Q: The target is a bacterial CENP-V/GFA domain-containing protein, with this sequence: MADTLKGACLCGGVNYEVADPEAMGYCHCTRCQRWTGSHLAGVVVAEENFTVTDGGDLIETYESEFAPRNFCRNCGSSIYDDLGGKYFVAAGLMKDLDMTPSFHLQVAYKAPWEEIGDSAPQFDENPPG

The starting design is an antibody Fv, numbered sequentially along each chain: VH: EVQLQQSGTVLARPGASVKMSCKASGYTFINYAMHWVKQRPGQGLEWIGTILLVIDIASYNQKFKGKAKLTAVTSASTAYMEVSSLTNEDSAVYYCTRGAGRNLNTLVYWGQGTSVTVSS VL: DVLMTQTPLSLPVSLGDQASISCRSSQSLVDENGNNMLEWYLQKPGQSPKLLIYKASNRASGVPDRFSGSGSGTDFTLKISRVEAEDLGVYYCFQTYESLTFGGGTKLEIK

Co-folded model of the target and the binder:
Amino acid sequence: MADTLKGACLCGGVNYEVADPEAMGYCHCTRCQRWTGSHLAGVVVAEENFTVTDGGDLIETYESEFAPRNFCRNCGSSIYDDLGGKYFVAAGLMKDLDMTPSFHLQVAYKAPWEEIGDSAPQFDENPPG
Amino acid sequence: EVQLQQSGTVLARPGASVKMSCKASGYTFINYAMHWVKQRPGQGLEWIGTILLVIDIASYNQKFKGKAKLTAVTSASTAYMEVSSLTNEDSAVYYCTRGAGRNLNTLVYWGQGTSVTVSS
Amino acid sequence: DVLMTQTPLSLPVSLGDQASISCRSSQSLVDENGNNMLEWYLQKPGQSPKLLIYKASNRASGVPDRFSGSGSGTDFTLKISRVEAEDLGVYYCFQTYESLTFGGGTKLEIK
């Protein structure tokens, strides 16, 4: 289908599809920085529109008092986390992604060495909860 | 001249649902969060939930999960809240309120409130 | 869940008095940048609430300097140095650290 994105982790073990992506943007929080080494660029998608097509048994979840972090236990690739009851799927794993970023979250915690180069809305925090 | 115009007073029966609206003007609707706040007569303020419109994500106070549903129609610059399975405890004034912008959870602009009365 | 406790529930004053309102949270409201994620609102009779103070101590635009916020961590105070008639109403503290929670309110009224 023309609106389906395909993604894979670094080792190729985890494969998935994203149907009907809703938005793309950035989370600048310190937890995303600690998890990935920089901000997290992600695609917002309804849970029912994210499908693991292979390697689901390689996906491990780090549970914290914040959003759970889902990653490939073989190669460490960040796969997705939760954002307000939807998935926030790591953008860098999807080679055909051509969406224009439309938001920045947690800008109050942005690393001082990063510059935001677009005019998308910036929010200092997340939505609650 | 940011304005939030809320829908009118509702008289409802127990067990029914009510869907109220909050029409925004004077700013770019999708670029801000919209919050909903409950106030029972003579009582304090209670946060119900928040919708971040740019990504259509709703977050709820645990007390209101399954009770309230937040939606929006961006082409009409209108946010909605539906409250279901009404009881006397749902009789209140309900405010919509817009976040400050970058300070997403700082509540700067408020609607006039929608009064809901649930009569047995 | 962050519980917010305000004291007193009612604060009768004479015009010109100093007033002090306390707000306590069940956990620290300090974020990773050292900001206290606490706000104060005033709701006058028949009106929607209005923002007074954000991040514990910063006055919102147009708020007179007789209002001051202080405190850190779990204990916060709003002070009004000289109460005027326009200050009467119900004051709420509001935390934005985790979820969003209002305090129970403090009614400032003439004795």

How does it sit on the target?

A: All structures and outcomes here are computed, with no experimental confirmation. The Fv holds the target's C-terminal loop, from Pro121 to Pro128. In CDR-H3, VH Arg102, Leu104 and Asn105 run alongside it, while VH Trp47, Thr50, Ser59 and VL Leu100 surround target Pro128. In CDR-H2, VH Leu52, Val54, Ile55 and Ile57 cover a hydrophobic surface that includes target Leu83, Phe103 and Phe123. In CDR-L1, VL Asp31, Glu32 and Asn33 meet target Tyr109.

Q: What is the predicted verdict on VH R102Y: a help, a hindrance, or neither?

A: A help. Arginine forms a salt bridge with target Asp124 and a hydrogen bond to Gln122. Tyrosine gives these up but keeps the backbone pairing with Asp124, lies against Val107, Gln122, Phe123 and Asp124, and hydrogen-bonds to the Ala108 backbone. A ring with a polar tip seems to suit this partly hydrophobic site better than a charge.

Nearby, VH Leu104 shifts its backbone bond from target Glu125 to Asp124, both it and VH Asn105 lose hold of target Asn126, and VL Asp31 comes near the like-charged target Glu125. This design becomes the parent, the basis for further substitutions.

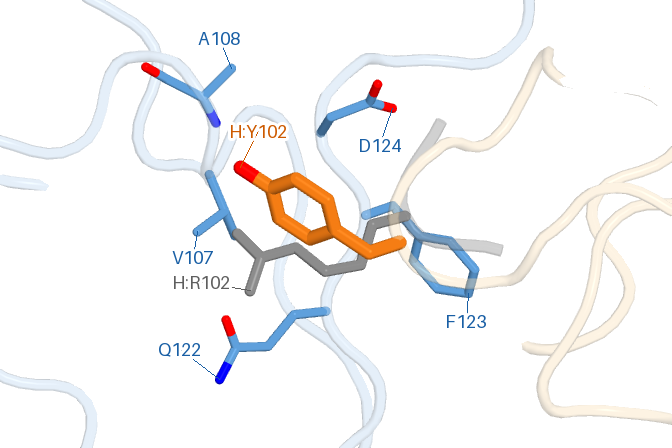
VH R102Y, with the old side chain gray, the new one orange, and target Val107, Ala108, Gln122, Phe123 and Asp124 blue. The close-ups each come from a single predicted structure, whose polar contacts are dashed; some don't hold up in repeat predictions, and the text doesn't count them.

Q: Would VH T50N with VH N105L be expected to bind better or worse than the parent?

A: Far worse. VH Thr50 in CDR-H2 and Asn105 in CDR-H3 both rest against target Pro128. With the pair replaced, the Fv cannot be placed reliably, so the new contacts are unknown. The proline's surroundings may be sensitive to shape, but either substitution could be responsible.

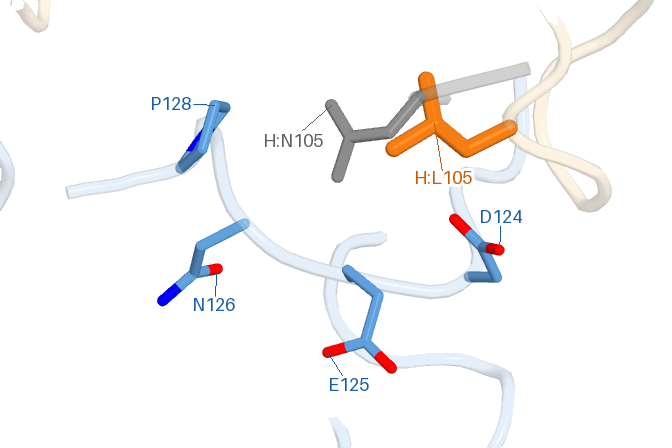
VH N105L, laid onto the parent's pose, beside target Asp124, Glu125, Asn126 and Pro128.

Q: Is a design with VH N105H and VL E98D predicted to lose grip?

A: Yes, its grip loosens greatly. VH Asn105 touches target Pro128 in the parent, whereas VL Glu98, in CDR-L3, has no lasting contact. The variant yields no trustworthy binding position, so contacts cannot show whether the bulkier histidine, the shorter acid or their combination is at fault.

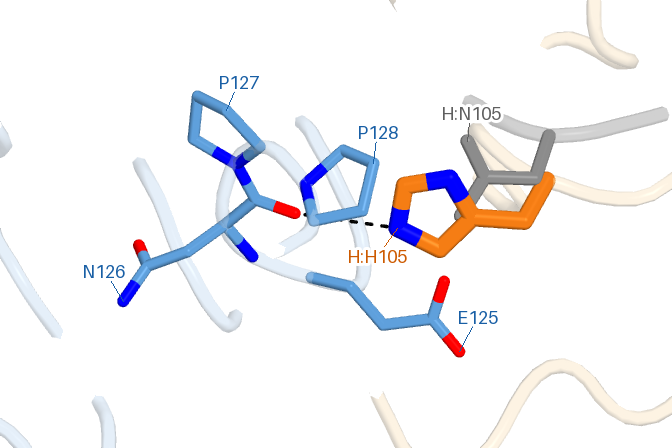
VH N105H near target Glu125, Asn126, Pro127 and Pro128.

Q: Does VH L104M with VH N105H compromise modelled binding?

A: Yes, severely. VH Leu104 lies against target Phe123 and bonds through its backbone to Asp124, but methionine here only grazes Gln106 and Asp124. VH His105 loses the Pro128 contact, and VH Tyr102 lets go of target Val107 and Ala108. CDR-H3 appears to come unseated, and new contacts elsewhere, such as VH Ile55 with target Val44, do not compensate.

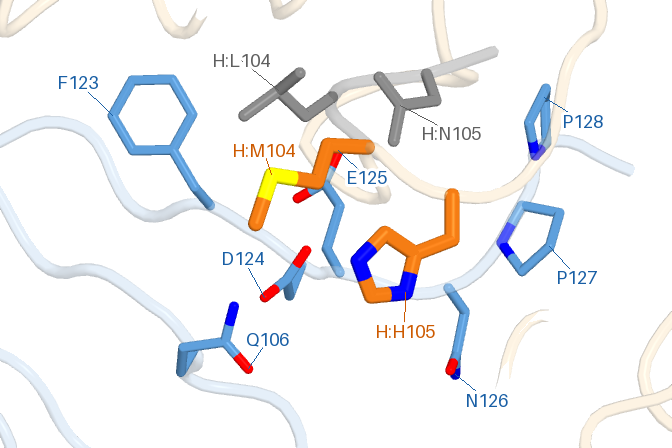
VH L104M and N105H with target Gln106 and the stretch from Phe123 to Pro128.

Q: Predict the consequence of VH N103L with VH L104M for target engagement.

A: Probably much weaker engagement. VH Asn103 only brushes target Asp124, while VH Leu104 sits on Phe123. The modelled complex becomes too uncertain to read, leaving the cause unresolved between these neighboring substitutions.

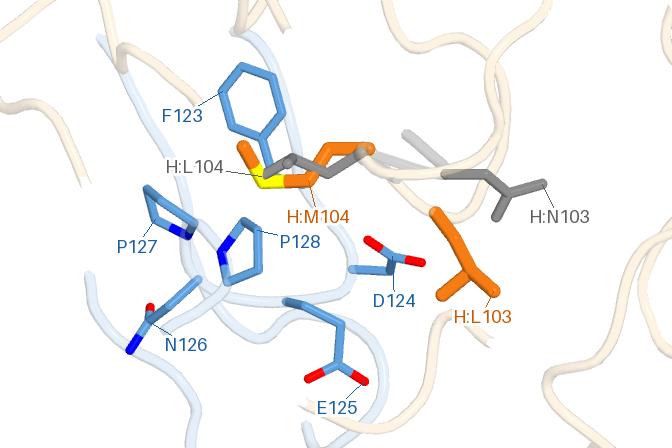
VH N103L and L104M, laid onto the parent's pose, along target Phe123 to Pro128.

Q: With VH N103L alone, is the design expected to hold on as well as before?

A: No, it holds on far less well. Leucine makes fuller contact with target Asp124 than asparagine does, but offers that acid no hydrogen-bonding partner, and VH Tyr102 loses its bond to the target Ala108 backbone. Asparagine readily supports tight turns, so it may matter here by shaping CDR-H3 for its neighbors.

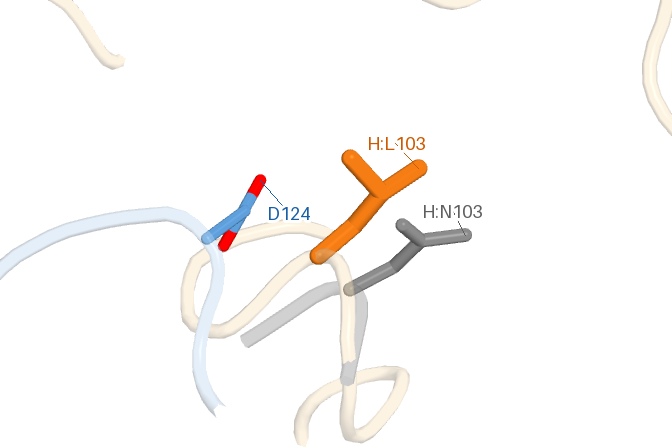
VH N103L beside target Asp124.

Q: Do the predictions make VH S59Q with VH Y102S a help or a hindrance?

A: A hindrance. VH Gln59 touches target Pro128 but lacks serine's hydrogen bond to its backbone. VH Ser102 keeps the backbone pairing with target Asp124 and adds a hydrogen bond to it, yet loses the ring's contacts with Val107, Ala108, Gln122 and Phe123. VH Leu104 also loses its bond to Asp124. The missing ring is a plausible cause, though the two substitutions cannot be separated.

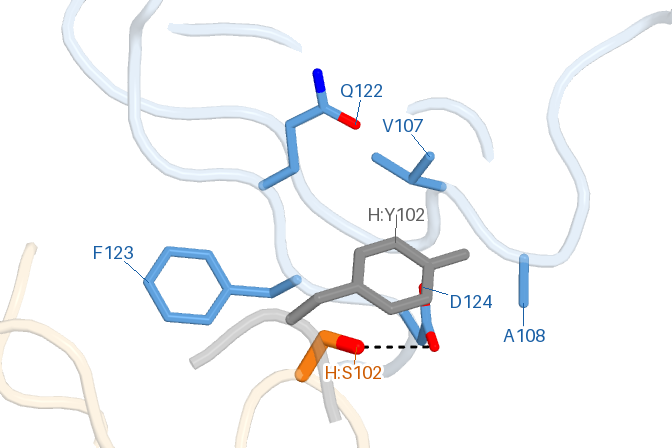
VH Y102S among target Val107, Ala108, Gln122, Phe123 and Asp124.

Q: Would VH L104M with VL E98D bind better or worse in the prediction?

A: Better than the parent. VH Met104 keeps leucine's contact with target Phe123 and backbone bond to Asp124, and extends to Glu125 and Asn126. Its flexible, unbranched side chain may follow the target loop more closely. VH Ile57 also gains contact with target Lys86. VL Asp98, like the glutamate, has no lasting contact, but an indirect contribution is possible, especially since L104M fares poorly with other partners. Both substitutions join R102Y in the parent.

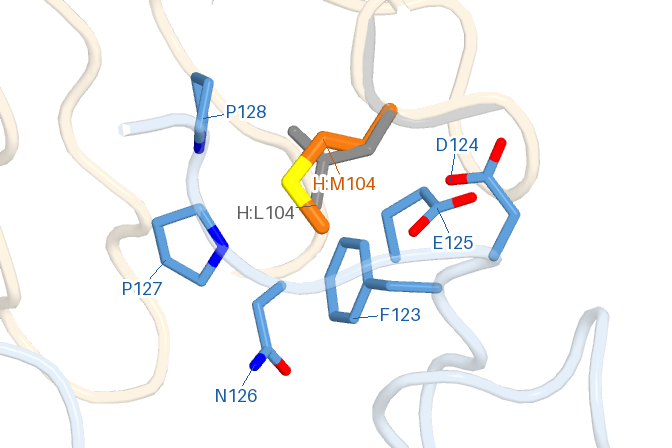
VH L104M along target Phe123 to Pro128.

Q: Would VH N103L with VH L107M loosen the modelled grip?

A: Yes, by a wide margin. VH Leu103 skims target Asp124 much as asparagine does, and VH position 107 in CDR-H3 makes no consistent contact with either side chain. VH Tyr102 loses contact with target Phe123, and a new salt bridge from VL Glu32 to target Arg31 does not rescue the design. N103L is harmful alone, so this says little about L107M.

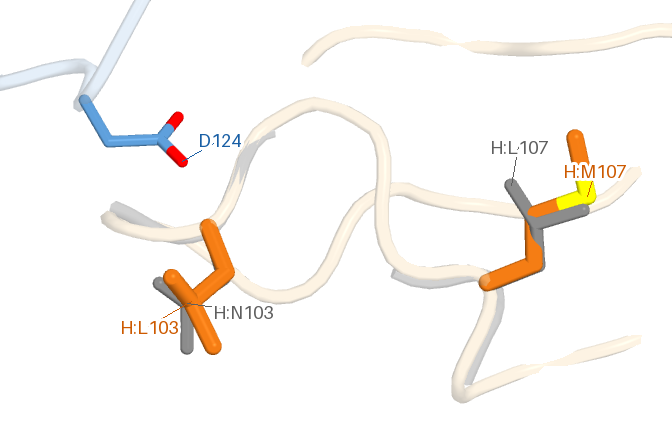
VH N103L and L107M, with target Asp124.

Q: Is VH N105H with VL D31A predicted to compromise binding?

A: No, it is an improvement. VH His105 keeps asparagine's contact with target Pro128, adds Glu125, and hydrogen-bonds to the Asn126 backbone. VL Ala31 gives up aspartate's hydrogen bond to target Tyr109 but still touches the ring, and no longer puts a negative charge near Glu125. VH Ser59 also settles against target Pro127 and Pro128.

Since N105H appears in earlier designs that fare badly, its value seems to depend on context. Removing the nearby acid may let it settle beside Glu125, though this parent also carries L104M and E98D together. Both new substitutions are carried forward.

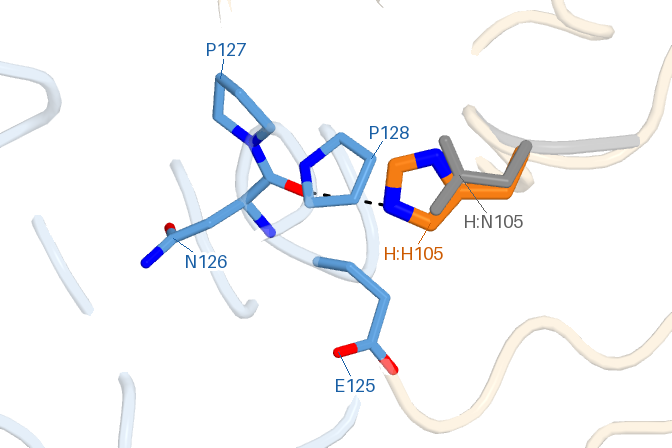
VH N105H beside target Glu125, Asn126, Pro127 and Pro128.

Q: Predict the consequence of VH N103L alone on this parent.

A: Probably much weaker engagement. Either side chain makes only glancing contact with target Asp124, but with leucine, VH Tyr102 loses target Val107 and its bond to Ala108, and VH Ile57 loses target Gly84. This again suggests that asparagine's role is to hold the loop in shape.

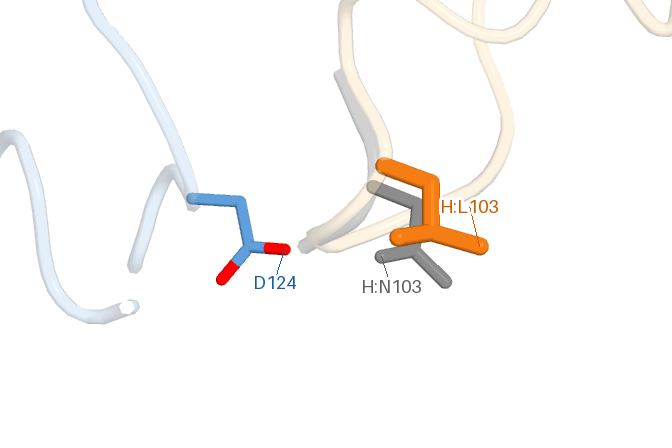
VH N103L next to target Asp124.

Q: With VH S59A and VH N103L, is the design expected to hold on as well as the parent?

A: No, far less well. VH Ala59 still touches target Pro128 but loses Pro127 and, having no hydroxyl, the bond to the Pro128 backbone. VH Leu103 stays marginal to target Asp124, while VH Tyr102 again loses its bond to target Ala108. N103L could account for the drop by itself, so alanine's share is unclear.

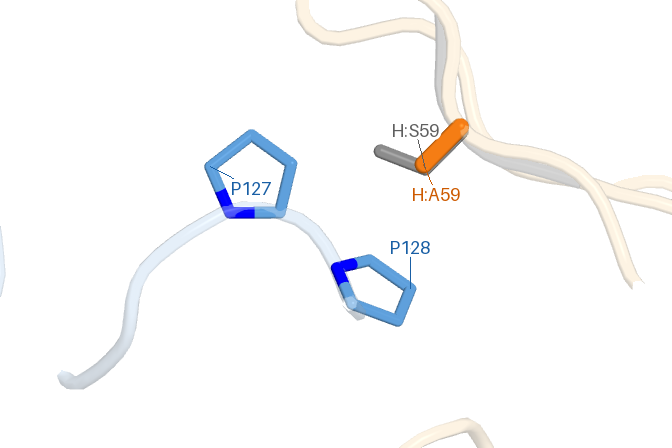
VH S59A beside target Pro127 and Pro128.

Q: What is the computed verdict on VH N31R with VL N33W?

A: A major hindrance. In the parent, VH Asn31 in CDR-H1 rests on target Pro121, and VL Asn33 on target Tyr109. Both replacements are much larger and might crowd these sites, but no dependable arrangement of the complex emerges to check that against.

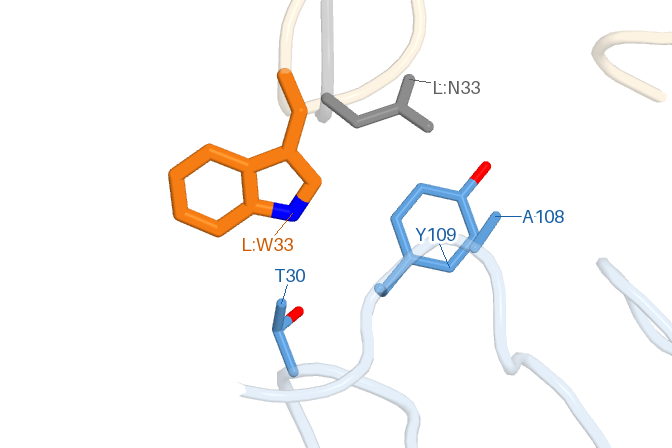
VL N33W, laid onto the parent's pose, near target Thr30, Ala108 and Tyr109.

Q: Would VH N31D with VH N103L be predicted to bind better or worse?

A: Far worse. The original asparagines touch target Pro121 and, lightly, Asp124, respectively. The variant's placement is too doubtful to assign new contacts, and with N103L present, little can be concluded about N31D.

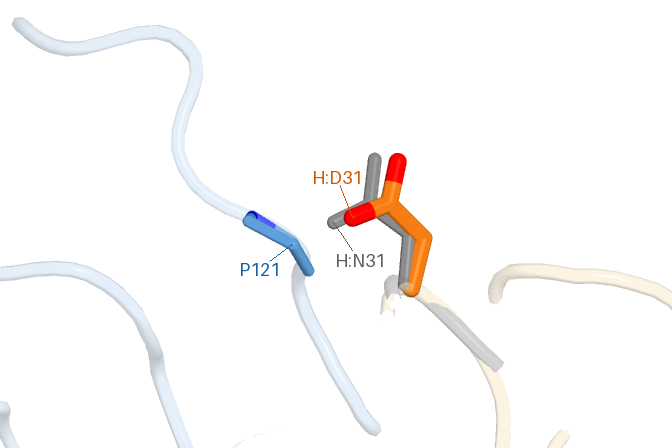
VH N31D beside target Pro121.

Q: Is a design with VH N31D and VH S59A expected to lose grip?

A: Yes, its grip loosens. VH Asp31 keeps the contact with target Pro121, and VH Ala59 keeps those with Pro127 and Pro128. However, serine's hydrogen bond to the Pro128 backbone disappears, as does the contact of VH Ile57 with target Lys86. The lost bond is a reasonable explanation, although adding a negative charge near an acidic target loop could also contribute.

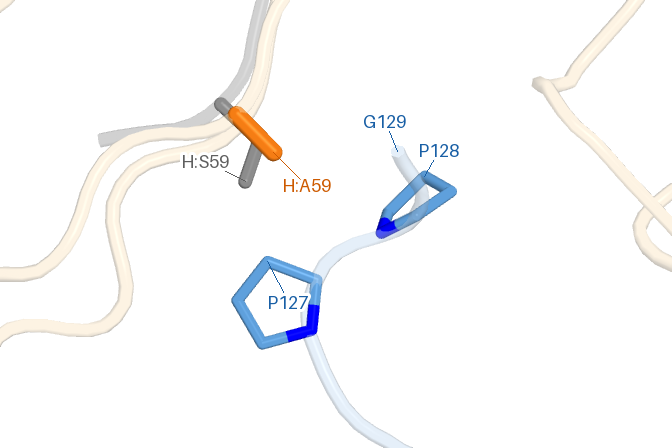
VH S59A with target Pro127, Pro128 and Gly129.

Q: Which design is best overall?

A: The one with VH R102Y, L104M and N105H and VL D31A and E98D. It is predicted to bind far better than the starting design, with a confidently modelled interface.

Its sequence is: VH: EVQLQQSGTVLARPGASVKMSCKASGYTFINYAMHWVKQRPGQGLEWIGTILLVIDIASYNQKFKGKAKLTAVTSASTAYMEVSSLTNEDSAVYYCTRGAGYNMHTLVYWGQGTSVTVSS VL: DVLMTQTPLSLPVSLGDQASISCRSSQSLVAENGNNMLEWYLQKPGQSPKLLIYKASNRASGVPDRFSGSGSGTDFTLKISRVEAEDLGVYYCFQTYDSLTFGGGTKLEIK

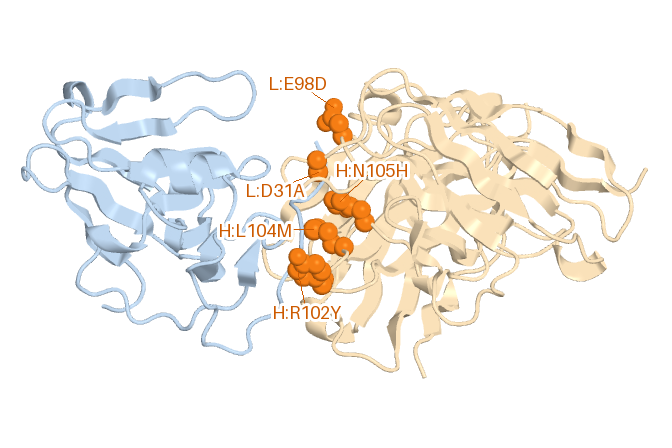
The final complex, with the target pale blue, the binder pale orange, and side chains that differ from the start as orange spheres.

Q: What does this target want from a binder?

A: The predictions favor a CDR-H3 that follows the target's C-terminal loop, combining backbone hydrogen bonds with broad side-chain contact. The clearest gain is tyrosine at VH 102, bridging that loop to target Val107 and Ala108. Asparagine is favored at VH 103, probably for loop shape. Flexible methionine at VH 104 and hydrogen-bonding histidine at VH 105 do well in the company of VL Asp98 and a small, neutral VL Ala31, though none is tested alone.

Around target Pro128, the favored designs keep VH Thr50 and the small hydroxyl side chain of VH Ser59. The hydrophobic CDR-H2 residues cover target Leu83, Phe103 and Phe123, but they are never varied, so their importance is inferred from contacts.

The predictions argue most firmly against leucine at VH 103. More tentatively, they disfavor shrinking VH 102, losing the VH 59 hydroxyl, enlarging VH 31 and VL 33 together, and placing an acid near target Glu125.